Scientist: The target is a redoxin domain-containing protein from Chloroflexota, possibly a single domain of it: MGTEFVRAGQPAPKFKVKAVGSGREISPEALAGQVAVLVFVNQDTQRDGRGIIKAIREQYPSASQVTIATAVDLSAVPIILKGMAENALKESYQKSVARLAAGEEPAAYVIILPDWKGELLKAFGIKAVNKQPAFVVIDRQGLIGGGYQGADGAAAATALLAGLVA

The starting design is an 88-residue minibinder: MKKKLSEEDYEKMKEAFKEFVKRYKRVKRKRKGGDDEEEEKEEKKLMRIAAKFFLWFFGADDELDEEDDEDEEEILKFLRELWEEYLQ

Modelled complex:
């Protein structure tokens, strides 16, 4: 299942982004070995993106089951607001870590990827996320499992992951 | 919004916004050619974007759904009050 922006079976595009808070470098290689979901949002759609993540975590509560990374499109944020955007993402990381269940590793569970130049959207062929979030699933081997952008993201993510997370 | 803000969160929001206003004042002094109407439109746009990041910061989305617009407007009201306090 997915939109025309990705095709199942293709290798994930190359990218390397330093996660907020943990400082972890995230790339297809860093994600290999687990099913990963990249959820793409900006400040307008972050709540919709959280809804997708919540639905996934209801089925797969642990990072050991599914890696989830939030890719945040910051390319349209005015430079004068960069500091506020950085603070918001850093605090979002800290609040998420404070709510972690015992045994969950912060850097593995909470992954927030700031995309200041829109390079992640471009790499995955996503035009914009200011009206609707998007997601892409990457299988354990680093191949695209599918993607989606639309009103039914939670259902689409759950359905797609059921076939990939054994 | 008051039921979702700790004193620590409140102070973090104030400090982050204070830094934004400080930078805005520097930019405003260097800018030329704008009129009051154009400046007010730009300020409203910037404040709306700031409010959206504060909404993200507070993680209020788990409270539910139809409250998003109300939370954003409450944050905007708060930011307007801080704006008047910090802008001179």
């Amino acid at each position: 299942m997915g939109t025309e922006f990705v095709r199942a079976g293709q290798p994930a595009p190359k990218f390397k982004v330093k996660a907020v808070g943990s400082g972890r470098e995230i790339s297809p290689e860093a994600l290999a070995g687990q099913v990963a979901v990249l959820v793409f949002v900006n400040q307008d759609t972050q709540r919709d993106g959280r809804g997708i993540i919540k639905a996934i975590r209801e089925q797969y509560p642990s990072a050991s089951q599914v890696t989830i990374a939030t890719a945040v499109d910051l390319s349209a944020v005015p430079i004068i607001l960069k500091g506020m955007a950085e603070n918001a993402l850093k605090e979002s990381y800290q609040k998420s870590v404070a709510r972690l269940a015992a045994g969950e590793e912060p850097a593995a569970y909470v992954i927030i990827l700031p995309d200041w130049k829109g390079e992640l959207l471009k790499a995955f062929g996503i035009k914009a996320v200011n009206k609707q979030p998007a997601f892409v699933v990457i299988d354990r081997q680093g191949l695209i499992g599918g993607g989606y952008q639309g009103a039914d993201g939670a259902a689409a993510a759950t359905a797609l992951l059921a076939g990939l997370v054994a | 919004m008051k039921k979702k803000l700790s004193e620590e969160d409140y102070e973090k929001m104030k400090e982050a916004f204070k830094e934004f206003v400080k930078r805005y004042k520097r930019v405003k002094r260097k800018r030329k050619g704008g009129d009051d109407e154009e400046e007010e439109k730009e300020e409203k746009k910037l404040m709306r974007i700031a409010a959206k990041f504060f909404l993200w910061f507070f993680g209020a989305d788990d409270e539910l759904d139809e409250e998003d617009d109300e939370d954003e407007e409450e944050i905007l009201k708060f930011l307007r009050e801080l704006w008047e306090e910090y802008l001179q």

How does it sit?

Colleague: Every structure and outcome here is computed, not measured. The binder's first two helices cover a nonpolar target patch around Pro78, Ile80, Leu81 and Met84. Its second helix continues toward the target's Gln43 and Gln46, and its third offers acidic side chains to the target's Arg47.

Scientist: The first variant has Ala16→Asp and Phe58→Ile. The alanine grazes the target's Met84 and Asn87, and the phenylalanine grazes its Lys95. What happens?

Colleague: It ranks better and becomes the best design so far. Asp16 hydrogen-bonds to the target's Asn87, while Ile58 stays marginal. Pairing a carboxylate with an amide may explain the gain, though neither substitution is tested alone.

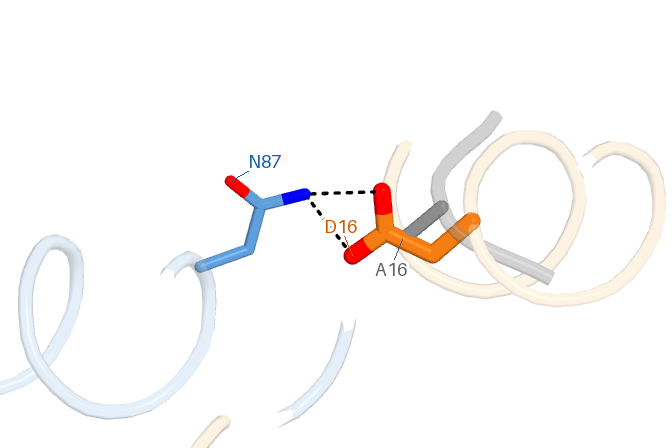
Ala16→Asp beside the target's Asn87, with the old side chain gray, the new one orange and target residues blue. Here and below, any dashes link polar atoms that lie close in one sampled model; the text follows the consensus of the predictions, so the two can differ.

Scientist: What about Leu46→Ala, Lys52→Arg, Phe54→Ile and Asp61→Glu? On the target, Leu46 covers Pro78, Ile80 and Leu81, Lys52 meets Gln43 and forms a salt bridge with Asp44, Phe54 touches Met84, and Asp61 brushes Arg99.

Colleague: That is a large predicted loss. Arg52 keeps the salt bridge and Glu61 hydrogen-bonds to the target's Gln46, but Ala46 and Ile54 hardly reach their partners, and the binder's first helix loses salt bridges. Thinner nonpolar packing is a plausible cause.

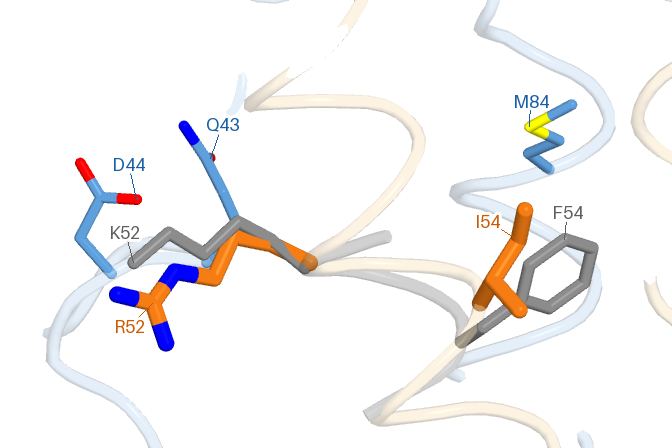
Lys52→Arg and Phe54→Ile with the target's Gln43, Asp44 and Met84.

Scientist: Take Phe17→Trp, Ile49→Val, Trp56→Asn and Phe57→Leu. Phe17 now only skims the target's Met84, Ile49 lies against Pro78 and Leu81, Trp56 nestles among Asn42, Gln43, Gln46, Val72 and Leu89, and Phe57 meets Ala88, Glu91 and Lys95.

Colleague: It ranks far worse, and the binder cannot be placed reliably. I suspect the loss of the broad tryptophan ring, but the other substitutions could contribute.

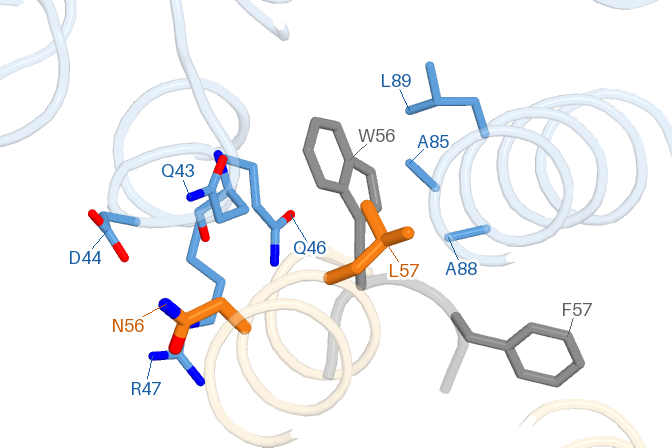
Trp56→Asn and Phe57→Leu, overlaid on the earlier pose, near the target's Gln43, Gln46, Ala88 and Leu89.

Scientist: And Leu46→Ala alone, where the leucine covers the target's Pro78, Ile80 and Leu81?

Colleague: It is far inferior by the score. Alanine keeps just a faint contact with Leu81, presumably because a methyl group cannot span the patch. This substitution could by itself account for the earlier loss that includes it.

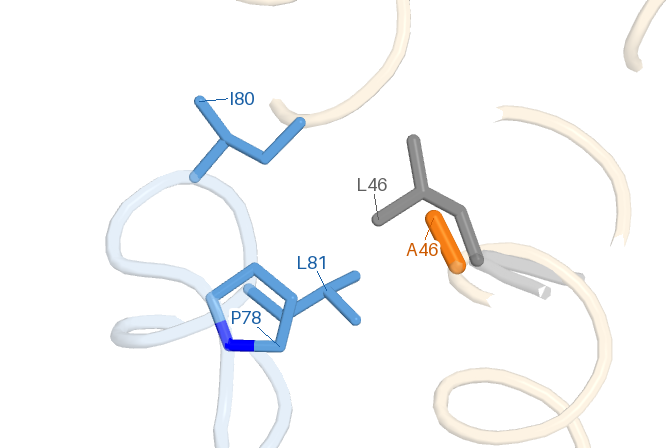
Leu46→Ala facing the target's Pro78, Ile80 and Leu81.

Scientist: Glu63 lies in a binder loop, with no lasting target contact. What does Glu63→Tyr do?

Colleague: It is predicted to be neutral and is not kept. Tyrosine finds no steady partner either, so its ring probably has nothing to bury itself against.

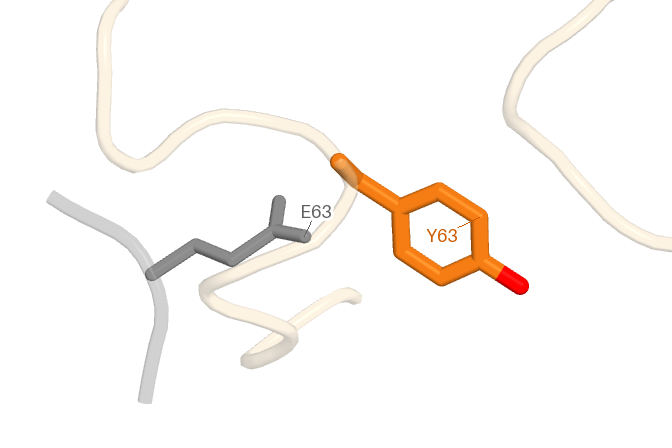
Glu63→Tyr, with the old binder overlaid on the new pose and no target residue near enough to draw.

Scientist: Consider Arg23→Glu, Met47→Ile, Leu64→Thr and Asp68→Trp. Arg23 touches the target's Ile80, and the binder's Met47 has no steady contact. Leu64 brushes the target's Arg47, with which Asp68 forms a salt bridge.

Colleague: This is a predicted gain, and all four carry forward. Trp68 lies against the target's Gln46 and Arg47, Glu23 still touches Ile80, and Ile47 and Thr64 have no steady partners. The binder's Asp65 takes up a salt bridge with Arg47. Its Lys52 loses the bridge to Asp44 but, like Trp56, gains a backbone hydrogen bond with Gln46. An indole suits the flat face of arginine, which may help, but the credit belongs to the group.

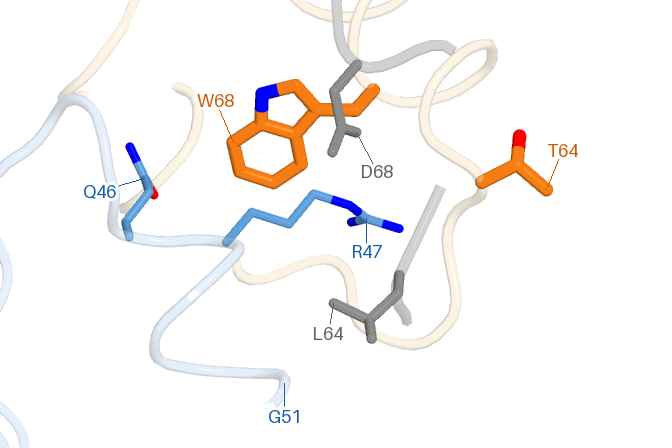
Asp68→Trp and Leu64→Thr near the target's Gln46, Arg47 and Gly51.

Scientist: How about Phe20→Met, Phe53→Leu, Trp56→Ser and Trp68→Gln? On the target, Phe20 covers Ile80, Leu81 and Met84, and Phe53 fits among Gln43, Leu74, Val77, Ala85 and Ala88. Trp56 reaches from Val41 and Gln46 to Val72 and Leu89, and Trp68 meets Gln46 and Arg47.

Colleague: The set is predicted to be deleterious. Met20 keeps its partners, but Leu53 retains only Ala85. Ser56 hydrogen-bonds to the target's Gln43 backbone and Gln68 to its Arg47. Those bonds apparently cannot repay the lost aromatic surface.

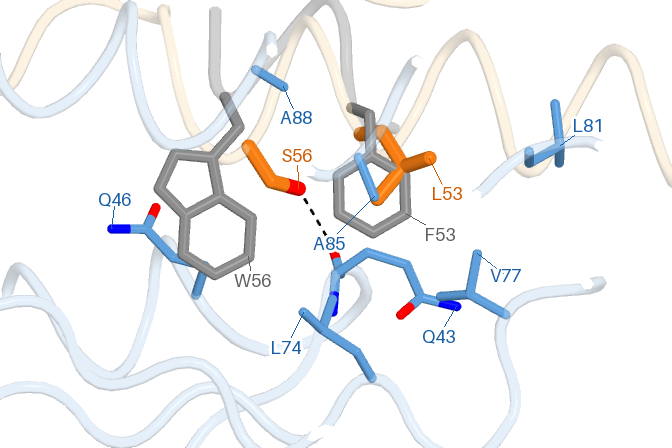
Trp56→Ser and Phe53→Leu among the target's Gln43, Gln46, Leu74, Val77 and Ala85.

Scientist: What of Phe17→Tyr with Glu63→Gln? Phe17 rests against the target's Met84 here, and Glu63 has no stable partner.

Colleague: It ranks about the same, so the best design so far stands. Tyr17 keeps the Met84 contact and Gln63 stays free. Preserving the ring likely makes this a conservative change.

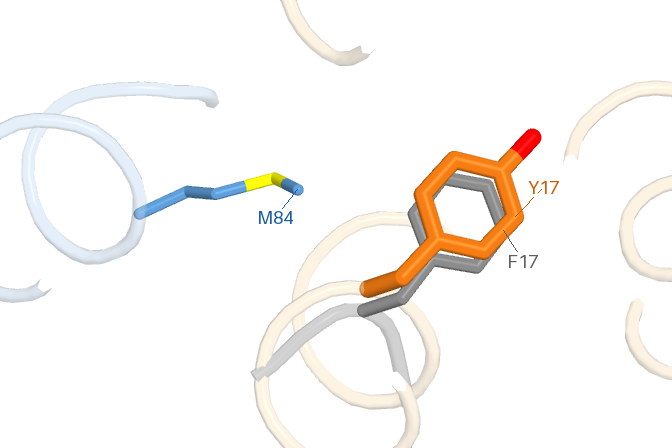
Phe17→Tyr beside the target's Met84.

Scientist: Then Phe54→Val with Glu63→Trp? Phe54 also leans on the target's Met84, and Glu63 is unengaged.

Colleague: There is no predicted gain or loss, and neither is adopted. Val54 scarcely reaches Met84, and Trp63 finds no partner. The ring at 54 seems dispensable in this setting, perhaps because other binder residues also cover Met84.

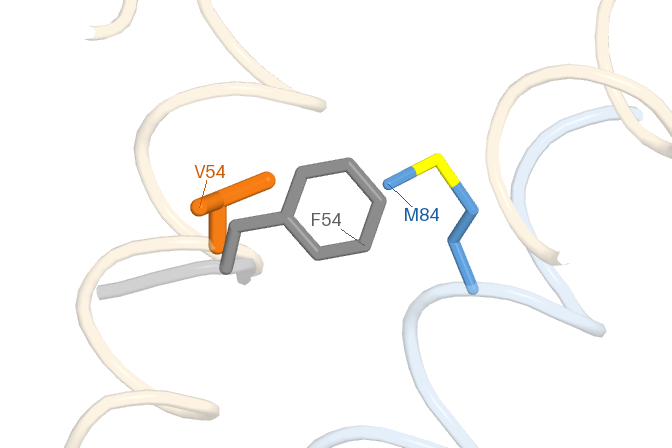
Phe54→Val beside the target's Met84.

Scientist: Suppose we have Phe54→Leu and Trp68→Asn, replacing the rings against the target's Met84 and its Gln46 and Arg47, respectively.

Colleague: That ranks worse. Leu54 still contacts Met84, but Asn68 touches only Arg47, and the binder's Lys52 and Trp56 lose their backbone hydrogen bonds with Gln46. Since even valine is tolerated at 54, position 68 is the likelier cause.

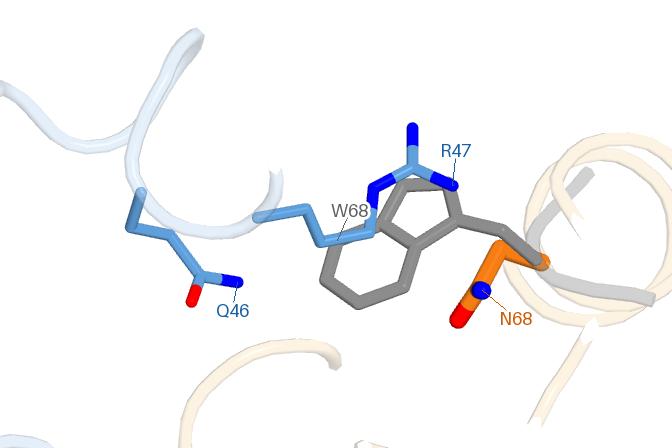
Trp68→Asn near the target's Gln46 and Arg47.

Scientist: Lys52 touches the target's Gln43 and has a backbone hydrogen bond with Gln46. How does Lys52→Asp fare?

Colleague: It is inferior by the score. Asp52 still touches Gln43 but puts a negative charge near the target's Asp44, and the binder's Trp56 and Trp68 lose some contact with Gln46. Repulsion probably unsettles this region.

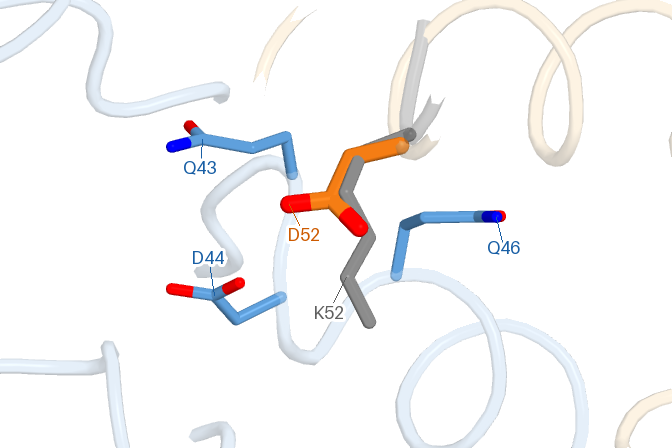
Lys52→Asp with the target's Gln43, Asp44 and Gln46.

Scientist: And Ile49→Ser with Leu55→Gln? The isoleucine contacts the target's Pro78 and Leu81, while the leucine grazes its Gln46.

Colleague: The result is a predicted loss. Ser49 trades those nonpolar contacts for a hydrogen bond to the target's Gln43, Gln55 remains marginal, and the backbone hydrogen bonds with Gln46 disappear. Uncovering the nonpolar patch may cost more than the new bond returns.

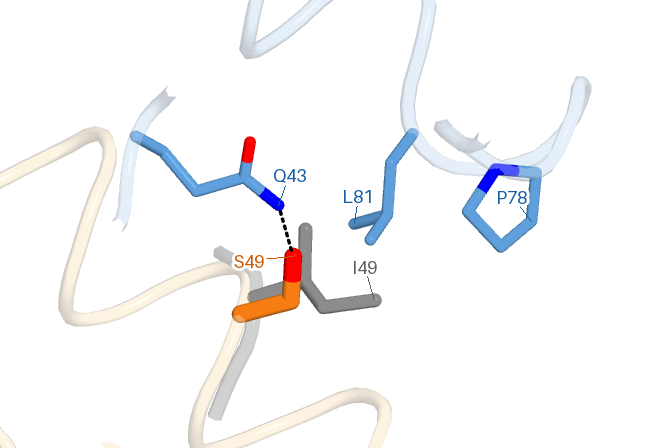
Ile49→Ser with the target's Gln43, Pro78 and Leu81.

Scientist: Take Lys12→Asn, Phe53→Asn, Phe54→His and Leu55→Met. Lys12 forms a salt bridge with the target's Glu91, Phe53 fills the pocket by Leu74, Val77 and Ala85, Phe54 meets Met84, and Leu55 skims Gln46.

Colleague: Together they are predicted to be strongly deleterious. Asn12 touches Glu91 without the charge pairing, Asn53 makes only faint contacts, His54 keeps Met84, and Met55 has no steady partner. A small polar amide in a largely nonpolar pocket is my main suspect, though it is not isolated.

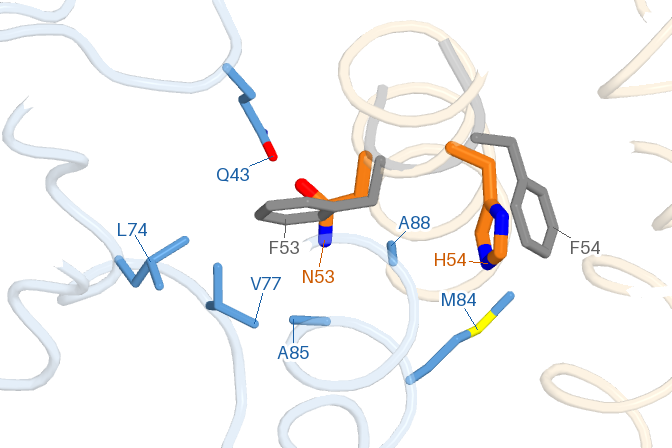
Phe53→Asn and Phe54→His near the target's Leu74, Val77, Met84 and Ala85.

Scientist: What about Lys52→Tyr, again replacing the lysine that meets the target's Gln43 and Gln46?

Colleague: It is superior by the score and becomes the best design so far. Tyr52 keeps the Gln43 contact and the backbone hydrogen bond with Gln46. The binder's Ile49 now reaches Gln43, and its Trp56 reaches Ser92 while losing its own bond with Gln46. An uncharged ring may seat this helix better without repelling the target's Asp44, but the contacts do not settle the reason.

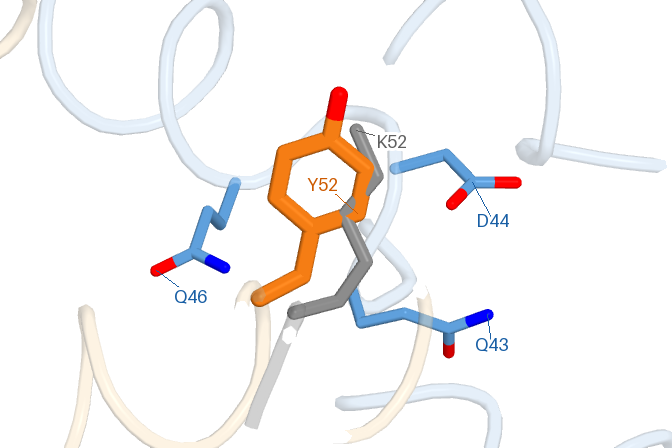
Lys52→Tyr with the target's Gln43, Asp44 and Gln46.

Scientist: Consider Phe20→Met, Leu46→Tyr, Ile58→Gln and Trp68→Gln. On the target, Phe20 covers Ile80, Leu81 and Met84, Leu46 meets Pro78 and Leu81, Ile58 brushes Lys95, and Trp68 spans Gln46, Arg47 and Arg50.

Colleague: The predicted loss is large. Tyr46 adds Ile80, but Met20 loses Met84, Gln58 has no steady contact, and Gln68 retains only Arg47, with a hydrogen bond. Losing Trp68 fits the earlier declines, although tyrosine might also be too bulky at 46.

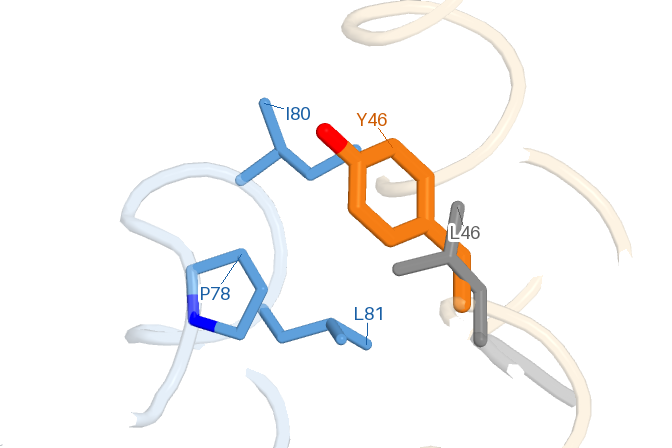
Leu46→Tyr facing the target's Pro78, Ile80 and Leu81.

Scientist: What does Phe53→Gly do alone? That ring sits among the target's Gln43, Leu74, Val77, Ala85 and Ala88.

Colleague: It ranks far worse, with no dependable binding arrangement predicted. Glycine would leave the pocket empty and could also weaken the binder's helix.

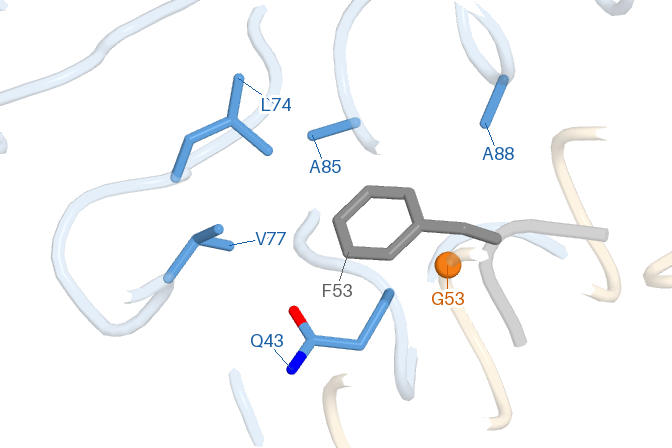
Phe53→Gly with the target's Gln43, Leu74, Val77, Ala85 and Ala88.

Scientist: And Gly33→Lys with Phe54→Ile? The glycine is in a loop with no steady target contact, and the phenylalanine touches the target's Met84.

Colleague: This is far inferior by the score, and the binder's placement becomes uncertain. The contacts don't explain it, given that valine is tolerated at 54. The loop may need glycine's flexibility, or isoleucine may fit poorly.

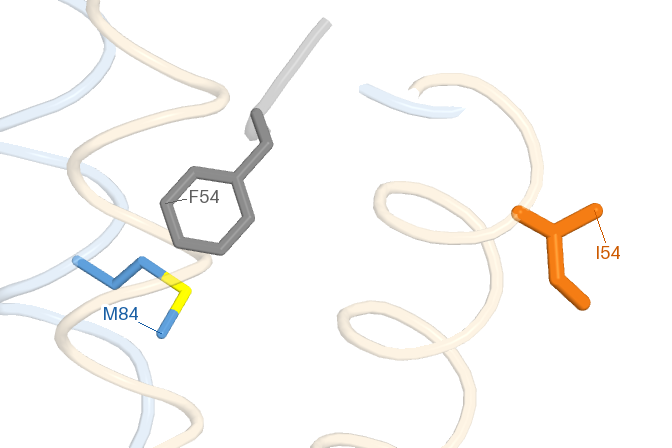
Phe54→Ile, overlaid on the earlier pose, beside the target's Met84.

Scientist: Which design is best overall?

Colleague: The one carrying Ala16→Asp, Arg23→Glu, Met47→Ile, Lys52→Tyr, Phe58→Ile, Leu64→Thr and Asp68→Trp. It ranks far better than the start and has a confidently predicted interface: MKKKLSEEDYEKMKEDFKEFVKEYKRVKRKRKGGDDEEEEKEEKKLIRIAAYFFLWFIGADDETDEEWDEDEEEILKFLRELWEEYLQ

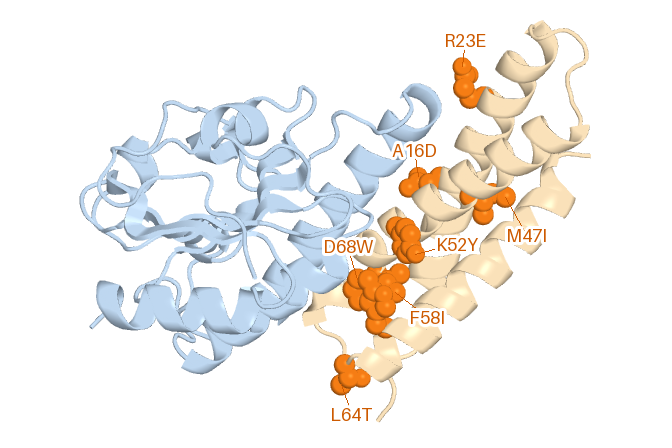
The final complex, with the target pale blue, the binder pale orange and side chains that differ from the start shown as orange spheres.

Scientist: So what does this target want from a binder?

Colleague: The predictions favor a well-filled nonpolar center. The clearest cases are the binder's Leu46 over the target's Pro78 and Leu81, and its Phe53 in the pocket by Leu74, Val77 and Ala85. Combined substitutions also support a nonpolar residue at 49, tryptophan at 56 reaching toward the target's Val72 and Leu89, and tryptophan at 68 against its Gln46 and Arg47. The binder's Phe20 and Phe57 extend the packing, though neither is tested alone.

At binder position 52, the predictions prefer tyrosine to lysine, and lysine to aspartate. Around the edge, the favored design pairs Asp16 with the target's Asn87, Lys12 with its Glu91, and acidic side chains with its Arg47, Arg50, Lys95 and Arg99. The predictions argue against shrinking the central side chains, trading their packing for isolated hydrogen bonds, or placing a negative charge beside the target's Asp44.